# Substitutions in a nanobody against a Novosphingobium monooxygenase

The target is antibiotic biosynthesis monooxygenase from Novosphingobium: MTFAKQYVLTAAEDKVTDLKLALLALAIRVRSIPGASGVEVLQDRDDPANFLFIEHWDSAEAHQSGGKLLGKEAFAPIMGAIGAPPKAYSLDSLMD

The starting nanobody, numbered sequentially along the chain: EVQLVESGGGLVQAGGSLRLSCVASGIAIDDLYLAWYRQPPGNERDWVATIYGDRTFYADSVKGRFTVSRDNAKNTLYLQMNSLEPEDTATYYCWDLFIDIWGQGTLVTVSS

Predicted complex (target, then binder):
Amino acid sequence: MTFAKQYVLTAAEDKVTDLKLALLALAIRVRSIPGASGVEVLQDRDDPANFLFIEHWDSAEAHQSGGKLLGKEAFAPIMGAIGAPPKAYSLDSLMD
Amino acid sequence: EVQLVESGGGLVQAGGSLRLSCVASGIAIDDLYLAWYRQPPGNERDWVATIYGDRTFYADSVKGRFTVSRDNAKNTLYLQMNSLEPEDTATYYCWDLFIDIWGQGTLVTVSS
């Protein structure tokens, strides 16, 4: 089983487009990190301010190393667009 | 090696105050996205407070009573807890979003 990291994010008022673009840009960067096997960026159809950002990694160690490489600069656009702290989940990927 | 170590927990009477500390090593605390969580006995970890840059966020249950802050020179995150209630009894953890690391926790017990 591989590792997945899920973030639930809520855009600040009038920041839905900003958060969407920031998450798409971060996804491109995550996909280039050694040990990253995929990224999904999802928007809630019933609540467009609500997003899921799901990272797939070869291992938890690969994810932790990737976070060090990205640093705070990669996250700054997301942090400027959210209205609440992200909720984070560390998950086992049951489908390989 | 990046580590977070909490301290300052203990036994306190309801209505009292306590300040928790979380010392970071191996990285400057200003490079982290830091939060406090707590785990009441027999329950899941619940979010308490977050600090990033100049922005702070609080769970509704602690808003107005708790204050999160940091001291970059000491590489330390603080949680000032005032007007403590028995329902604040928990193990308190600090956590970083960017690297996804947790401290070992510090126990706070609020007696009535």
């Amino acid at each position: 089983m591989t590792f997945a990291k899920q973030y639930v994010l809520t855009a600040a008022e009038d920041k839905v487009t900003d958060l969407k673009l920031a998450l798409l840009a971060l996804a491109i960067r995550v996909r280039s990190i050694p040990g990253a096997s995929g990224v999904e960026v999802l928007q809630d159809r019933d609540d467009p301010a609500n997003f899921l950002f799901i990272e797939h990694w070869d291992s938890a160690e690969a994810h932790q190393s990737g976070g060090k490489l990205l640093g705070k600069e990669a996250f700054a656009p997301i942090m400027g667009a959210i209205g609440a702290p992200p909720k984070a989940y560390s998950l086992d990927s049951l489908m390989d | 090696e990046v580590q977070l170590v909490e301290s300052g927990g203990g036994l306190v009477q309801a209505g009292g105050s306590l300040r928790l500390s979380c010392v970071a090593s191996g990285i400057a605390i200003d490079d982290l996205y830091l939060a406090w969580y707590r785990q009441p006995p027999g329950n899941e970890r619940d979010w308490v407070a977050t600090i990033y840059g100049d922005r702070t966020f609080y769970a509704d249950s602690v808003k107005g009573r708790f204050t999160v802050s940091r001291d970059n020179a000491k590489n330390t995150l603080y949680l000032q807890m005032n007007s403590l209630e028995p329902e604040d009894t928990a193990t308190y953890y600090c956590w970083d979003l960017f690297i996804d690391i947790w401290g070992q926790g510090t126990l706070v017990t609020v007696s009535s």

All structures and binding outcomes here are computed, not measured.

## The binder's loops against target residues 72 to 88

Trial 1 changes the binder's aspartate 31 to tryptophan, tyrosine 33 to proline, tyrosine 52 to phenylalanine and phenylalanine 57 to tryptophan. On the target, Asp31 forms a salt bridge with Lys72, Tyr33 touches Met79 and Pro86, Tyr52 touches Met79, and Phe57 touches Ala84 and Pro85. As a result, predicted affinity is gained, and this variant becomes the template, the design on which further substitutions are made.

The pose shifts. Trp31 meets target Lys72 and Phe75, Pro33 grazes Pro86, Phe52 reaches Ile78, Met79, Ile82 and Pro86, and Trp57 spans Ile82 through Pro86. Broader nonpolar coverage probably helps, though no single substitution can take the credit.

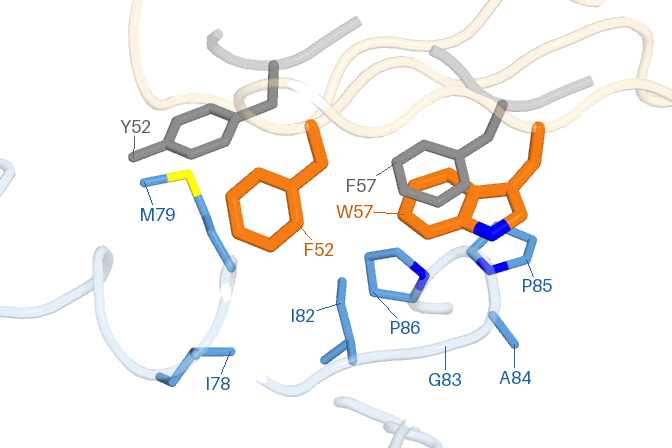
Phenylalanine 57 to tryptophan and tyrosine 52 to phenylalanine beside target Ile78, Met79 and Ile82 through Pro86, with old side chains gray, new ones orange and target residues blue. Only one of the repeated predictions is pictured each time, with dashes for its possible hydrogen bonds; the text follows the consensus of the predictions, so the two can differ.

Trial 2 changes leucine 97 to threonine and isoleucine 99 to valine in CDR3. Leu97 has a backbone hydrogen bond to target Lys5 and touches Tyr7 and Pro86 through Ala88; Ile99 touches Gln64. Swap these in and modelled binding ends up much like the template's, so neither is kept. Thr97 retains only target Pro86 and Val99 has no steady partner, suggesting the lost contacts are dispensable.

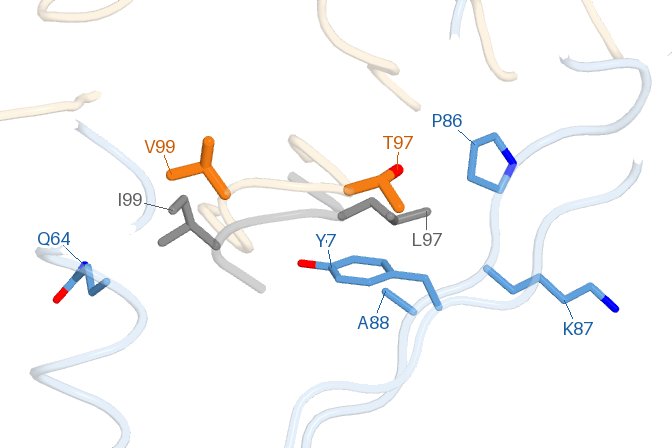
Leucine 97 to threonine and isoleucine 99 to valine near target Tyr7, Gln64 and Pro86.

Trial 3 returns phenylalanine 52 to tyrosine, where the ring lies against target Ile78, Met79, Ile82 and Pro86. The predicted call is reduced binding. Tyr52 loses target Ile78, and Trp57 loses Ile82. The added hydroxyl probably suits this greasy patch poorly, and Phe52 stays.

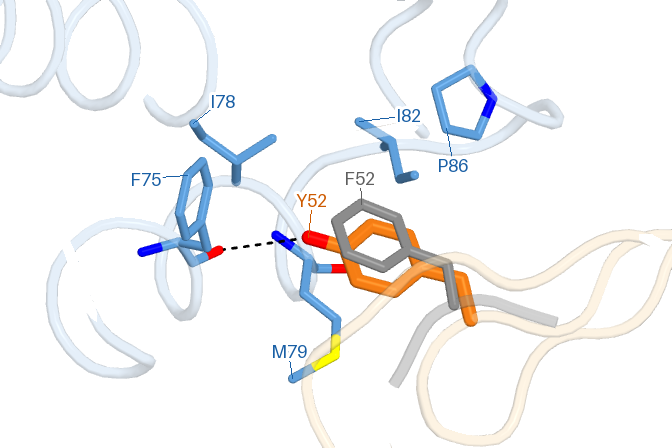
Phenylalanine 52 to tyrosine beside target Ile78, Met79 and Ile82.

Trial 4 changes tryptophan 31 to aspartate, proline 33 to tyrosine, aspartate 54 to glutamate and tryptophan 57 to phenylalanine. The tryptophans cover target Lys72, Phe75 and Ile82 through Pro86; Pro33 grazes Pro86, and Asp54 has no steady partner. Predicted binding is down against the template. The pose shifts and the starting contacts return at 31, 33 and 57, with Phe57 covering only target Ala84 and Pro85. Phe52 alone apparently cannot sustain the earlier gain.

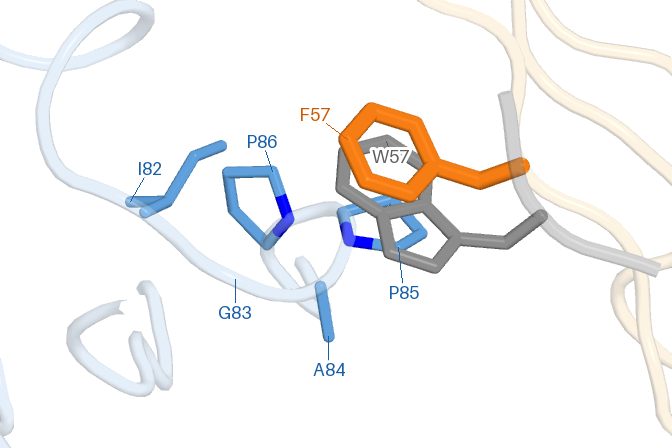
Tryptophan 57 to phenylalanine over target Ile82 through Pro86.

## CDR3 and CDR1 around target Phe75

Trial 5 changes phenylalanine 98 to leucine, where the ring touches target Tyr7 and Phe75. The variant likely ranks alongside the template, which stays. Leu98 keeps both contacts and adds a backbone hydrogen bond to target His63, so a ring seems optional.

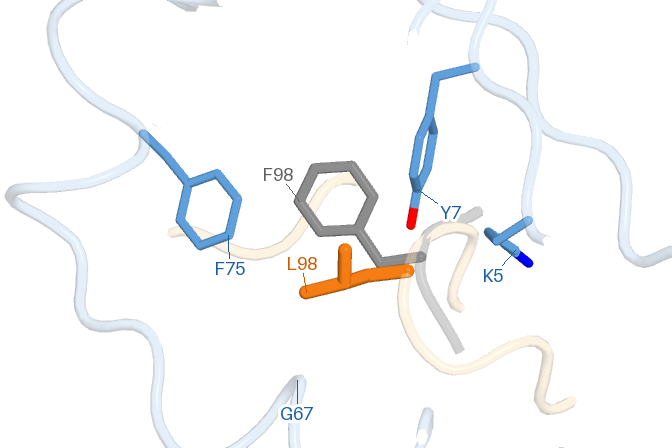
Phenylalanine 98 to leucine near target Tyr7 and Phe75.

Trial 6 changes tryptophan 31 to tyrosine and phenylalanine 98 to glutamate. Both old rings touch target Phe75, with Trp31 also on Lys72 and Phe98 on Tyr7. Predicted affinity is neither gained nor lost, and the template stands. Tyr31 keeps its partners and adds target Gly71, while Glu98 hydrogen bonds to Tyr7 and, through backbone, to Lys5. Polar bonds may offset the lost packing.

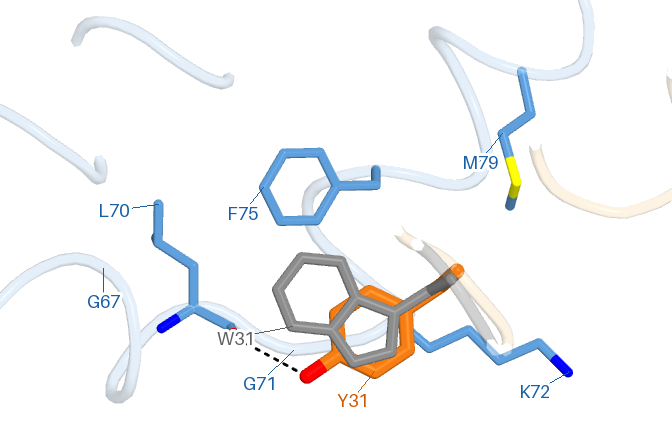
Tryptophan 31 to tyrosine beside target Gly71, Lys72 and Phe75.

Trial 7 changes tryptophan 31 to aspartate and isoleucine 99 to tyrosine, replacing residues that touch target Lys72 and Phe75, and Gln64, respectively. The binder is expected to end up binding like the template, and neither substitution is kept. Asp31 still touches target Lys72, and Tyr99 touches Gln64. Trp31 thus looks unlikely to explain the first gain by itself.

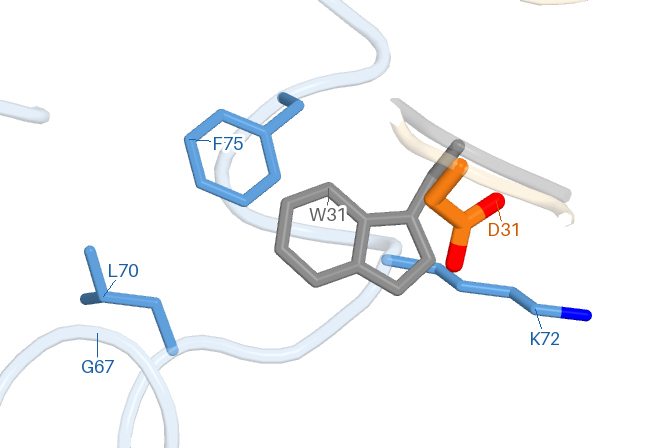
Tryptophan 31 to aspartate near target Lys72 and Phe75.

## CDR2 and target residues 78 to 86

Trial 8 changes phenylalanine 52 to lysine, arginine 55 to isoleucine, tryptophan 57 to isoleucine and phenylalanine 98 to valine. Phe52 and Trp57 cover the target's Ile78 to Pro86 patch, Arg55 hydrogen bonds to the Ile82 backbone, and Phe98 touches Tyr7 and Phe75. The prediction is greatly reduced binding. The variant cannot be placed reliably, so its contacts are unknown. Losing the rings and putting a charge against nonpolar surface are plausible causes.

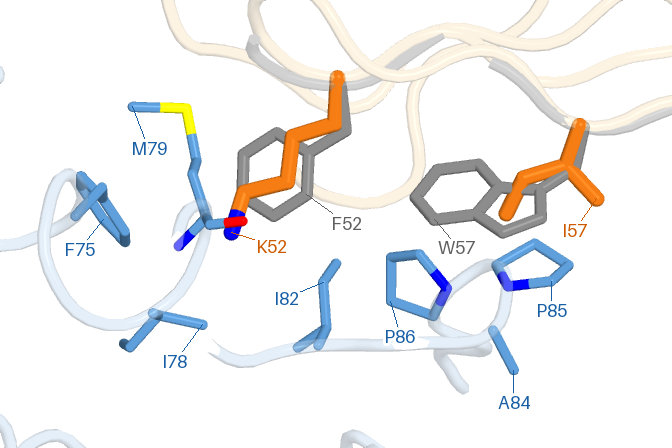
Phenylalanine 52 to lysine and tryptophan 57 to isoleucine, laid onto the template's pose near target Met79, Ile82 and Pro85.

Trial 9 changes aspartate 30 to glycine, phenylalanine 52 to tyrosine, tryptophan 57 to phenylalanine and leucine 97 to tyrosine. Asp30 pairs with target Lys72, the rings cover the nonpolar patch, and Leu97 touches Tyr7 and Pro86 through Ala88. Computed binding is far down against the template. The salt bridge goes, Phe57 misses target Pro86, and Tyr97 bonds to the Pro86 backbone but loses Tyr7 and Lys87. Tyr52, already unfavorable alone, probably contributes.

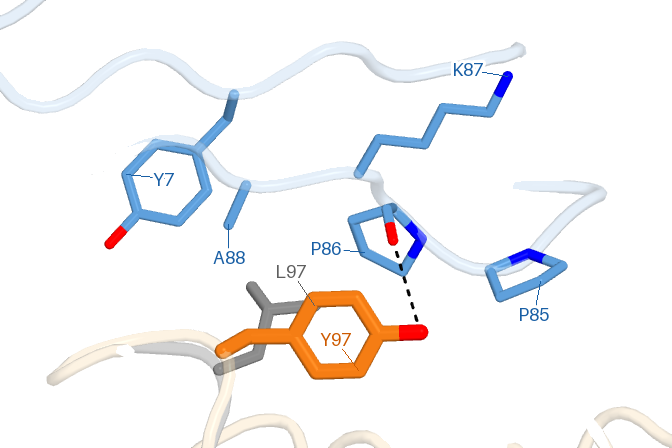
Leucine 97 to tyrosine near target Tyr7, Pro86 and Ala88.

## The rim of the interface

Trial 10 changes threonine 56 to isoleucine and isoleucine 99 to leucine. Thr56 has no steady partner, and Ile99 touches target Gln64. The variant likely ranks above the template as a binder and replaces it. Ile56 stays clear of the target, while Leu99 touches Gly67 and makes a backbone hydrogen bond to Gln64. Phe98 gains target Gly67 and Leu70. CDR3 may sit better against this helix, although the substitutions are not separated.

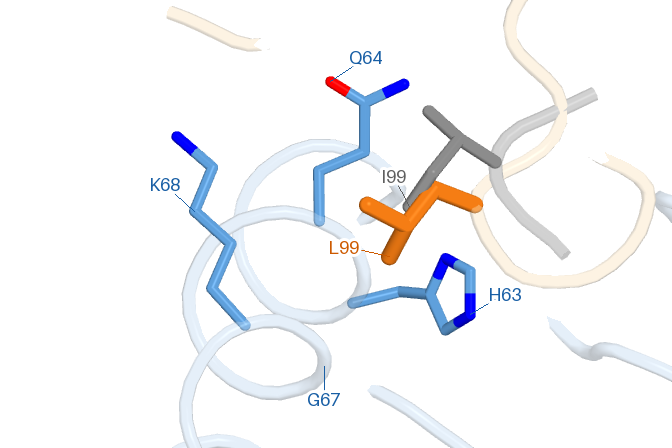
Isoleucine 99 to leucine beside target Gln64 and Gly67.

Trial 11 changes aspartate 54 to glycine, at a position without steady target contact. Predicted affinity neither rises nor falls, so Asp54 stays. Gly54 also lacks a partner, which likely explains the indifference.

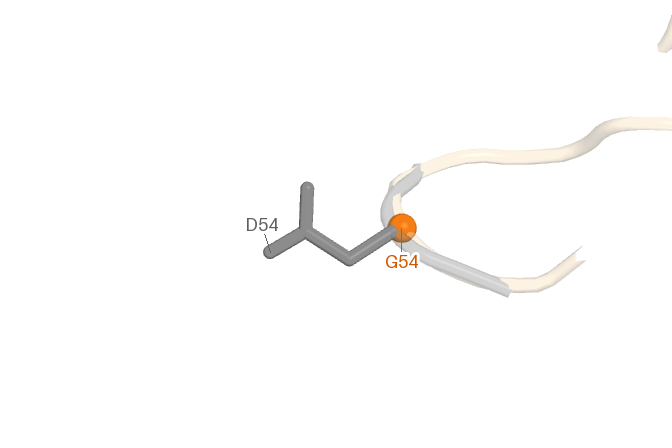
Aspartate 54 to glycine, with no target residue close enough to draw.

Trial 12 changes aspartate 30 to glutamine, replacing a salt-bridge partner of target Lys72. The modelled binder ends up level with the template, which stays. Gln30 only brushes target Met79, so the charge pair seems to add little, perhaps because water competes for it.

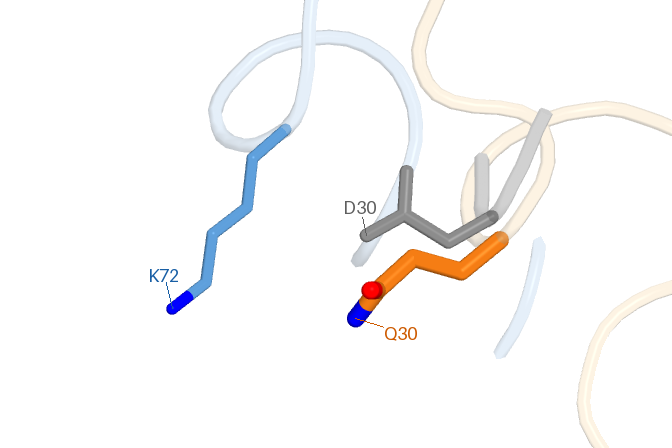
Aspartate 30 to glutamine near target Lys72.

Trial 13 changes leucine 99 to serine, where the leucine meets target Gln64 and Gly67. The predicted call is no real effect, and Leu99 stays. Ser99 merely grazes target Lys5, which weakens the case that leucine's own contacts drive the gain in trial 10.

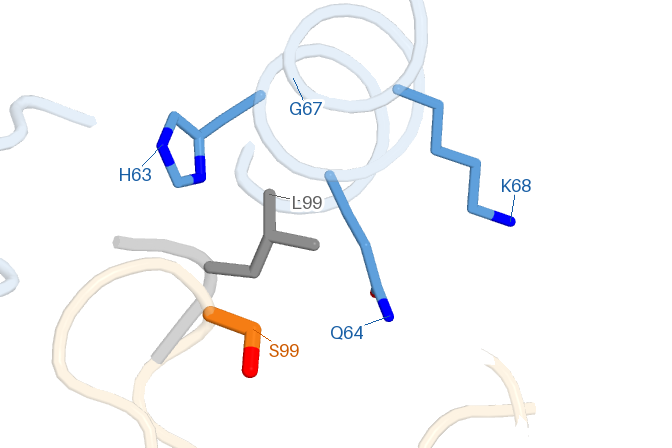
Leucine 99 to serine near target Gln64 and Gly67.

## Around target Pro85 and Pro86

Trial 14 changes aspartate 30 to tyrosine and tryptophan 57 to tyrosine. Asp30 pairs with target Lys72, and Trp57 spans Ile82 through Pro86. Predicted binding is sharply down. Tyr30 brushes target Met79, Tyr57 covers only Ala84 and Pro85, and Thr50 loses Pro85. Since the salt bridge appears expendable, the smaller ring at 57 is the likelier cause.

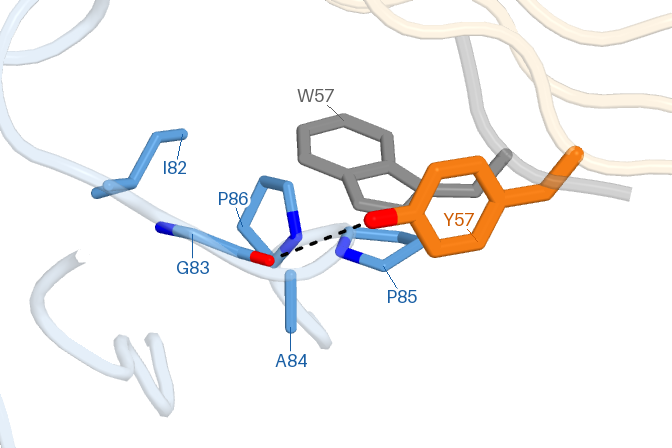
Tryptophan 57 to tyrosine over target Ile82 through Pro86.

Trial 15 changes tryptophan 57 to methionine and leucine 97 to tyrosine, both touching target Pro86 and its neighbors. The variant likely ranks far below the template. Met57 reaches only target Ala84 and Pro85, and Tyr97 again bonds to the Pro86 backbone while losing Tyr7 and Lys87. Either lost coverage or added bulk could be responsible.

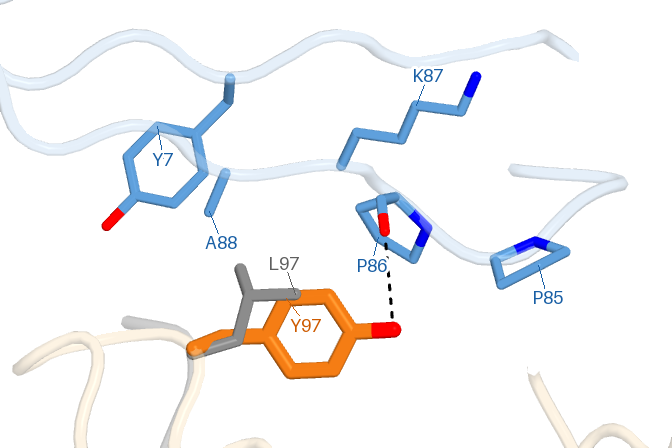
Leucine 97 to tyrosine beside target Pro86 through Ala88.

Trial 16 changes leucine 97 to valine, where the leucine bonds through backbone to target Lys5 and touches Tyr7 and Pro86 through Ala88. Predicted affinity is gained, and this variant becomes the template. Val97 touches only target Pro86, but the binder's Leu32, Pro33 and Trp95 gain Phe75, Pro86 and Ala88, respectively. A compact side chain may let its neighbors settle closer. Similarly sized threonine gives no gain in trial 2, perhaps because it is polar or comes with another substitution.

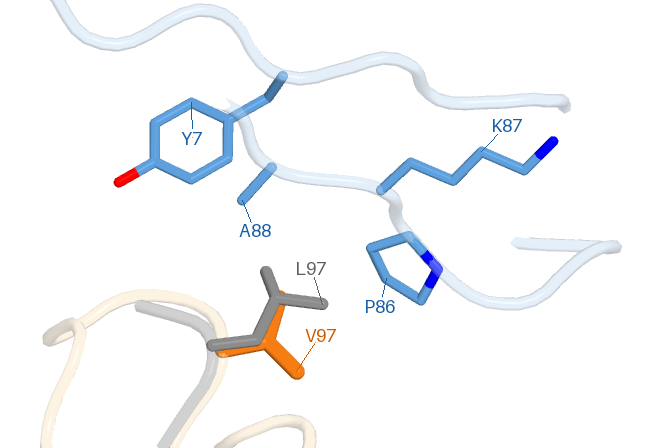
Leucine 97 to valine near target Tyr7, Pro86 and Ala88.

Trial 17 changes threonine 50 to valine and valine 97 to tyrosine, which touch target Pro85 and Pro86, respectively. The binder is predicted to end up far weaker. Val50 keeps its contact and Tyr97 adds hydrogen bonds, but Leu32 loses target Phe75, and Pro33 and Phe52 lose Pro86. The bulky ring may push its neighbors away, though tyrosine is never tried here alone.

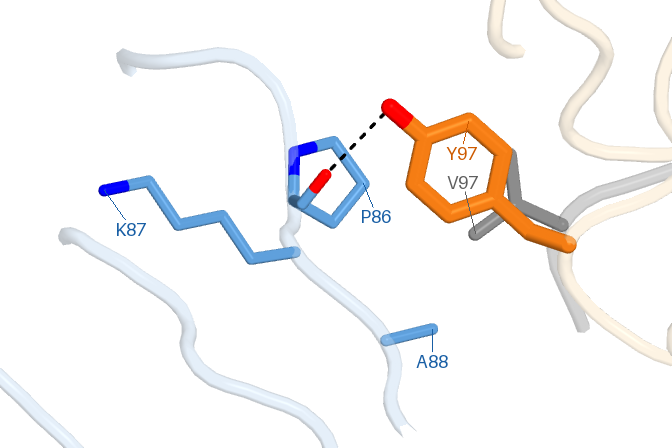
Valine 97 to tyrosine beside target Pro86, Lys87 and Ala88.

## The interface as a whole

The best design comes from trial 16 and is predicted to bind far better than the start, with a confidently modelled interface. It carries the substitutions from trials 1, 10 and 16: EVQLVESGGGLVQAGGSLRLSCVASGIAIDWLPLAWYRQPPGNERDWVATIFGDRIWYADSVKGRFTVSRDNAKNTLYLQMNSLEPEDTATYYCWDVFLDIWGQGTLVTVSS

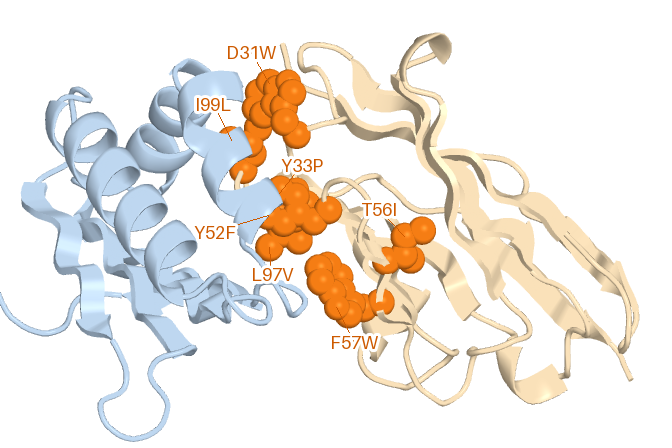
The final complex, with the target pale blue, the binder pale orange and side chains that differ from the start as orange spheres.

The predictions favor nonpolar coverage of the target from Ile78 to Pro86. On the binder, that means phenylalanine at 52, tryptophan at 57 and a compact hydrophobic residue such as valine at 97. Trp47 and Thr50 on target Pro85, Arg55 on the Ile82 backbone and Asp100 on Lys5 complete the interface, although their individual importance is untested. Binder positions 30, 31, 54, 98 and 99 tolerate varied side chains.

The predictions argue against a hydroxyl on the ring at 52. They also disfavor smaller residues at 57 and tyrosine at 97, though these appear only in combinations. On this target, close nonpolar fit seems to count for more than extra salt bridges or hydrogen bonds.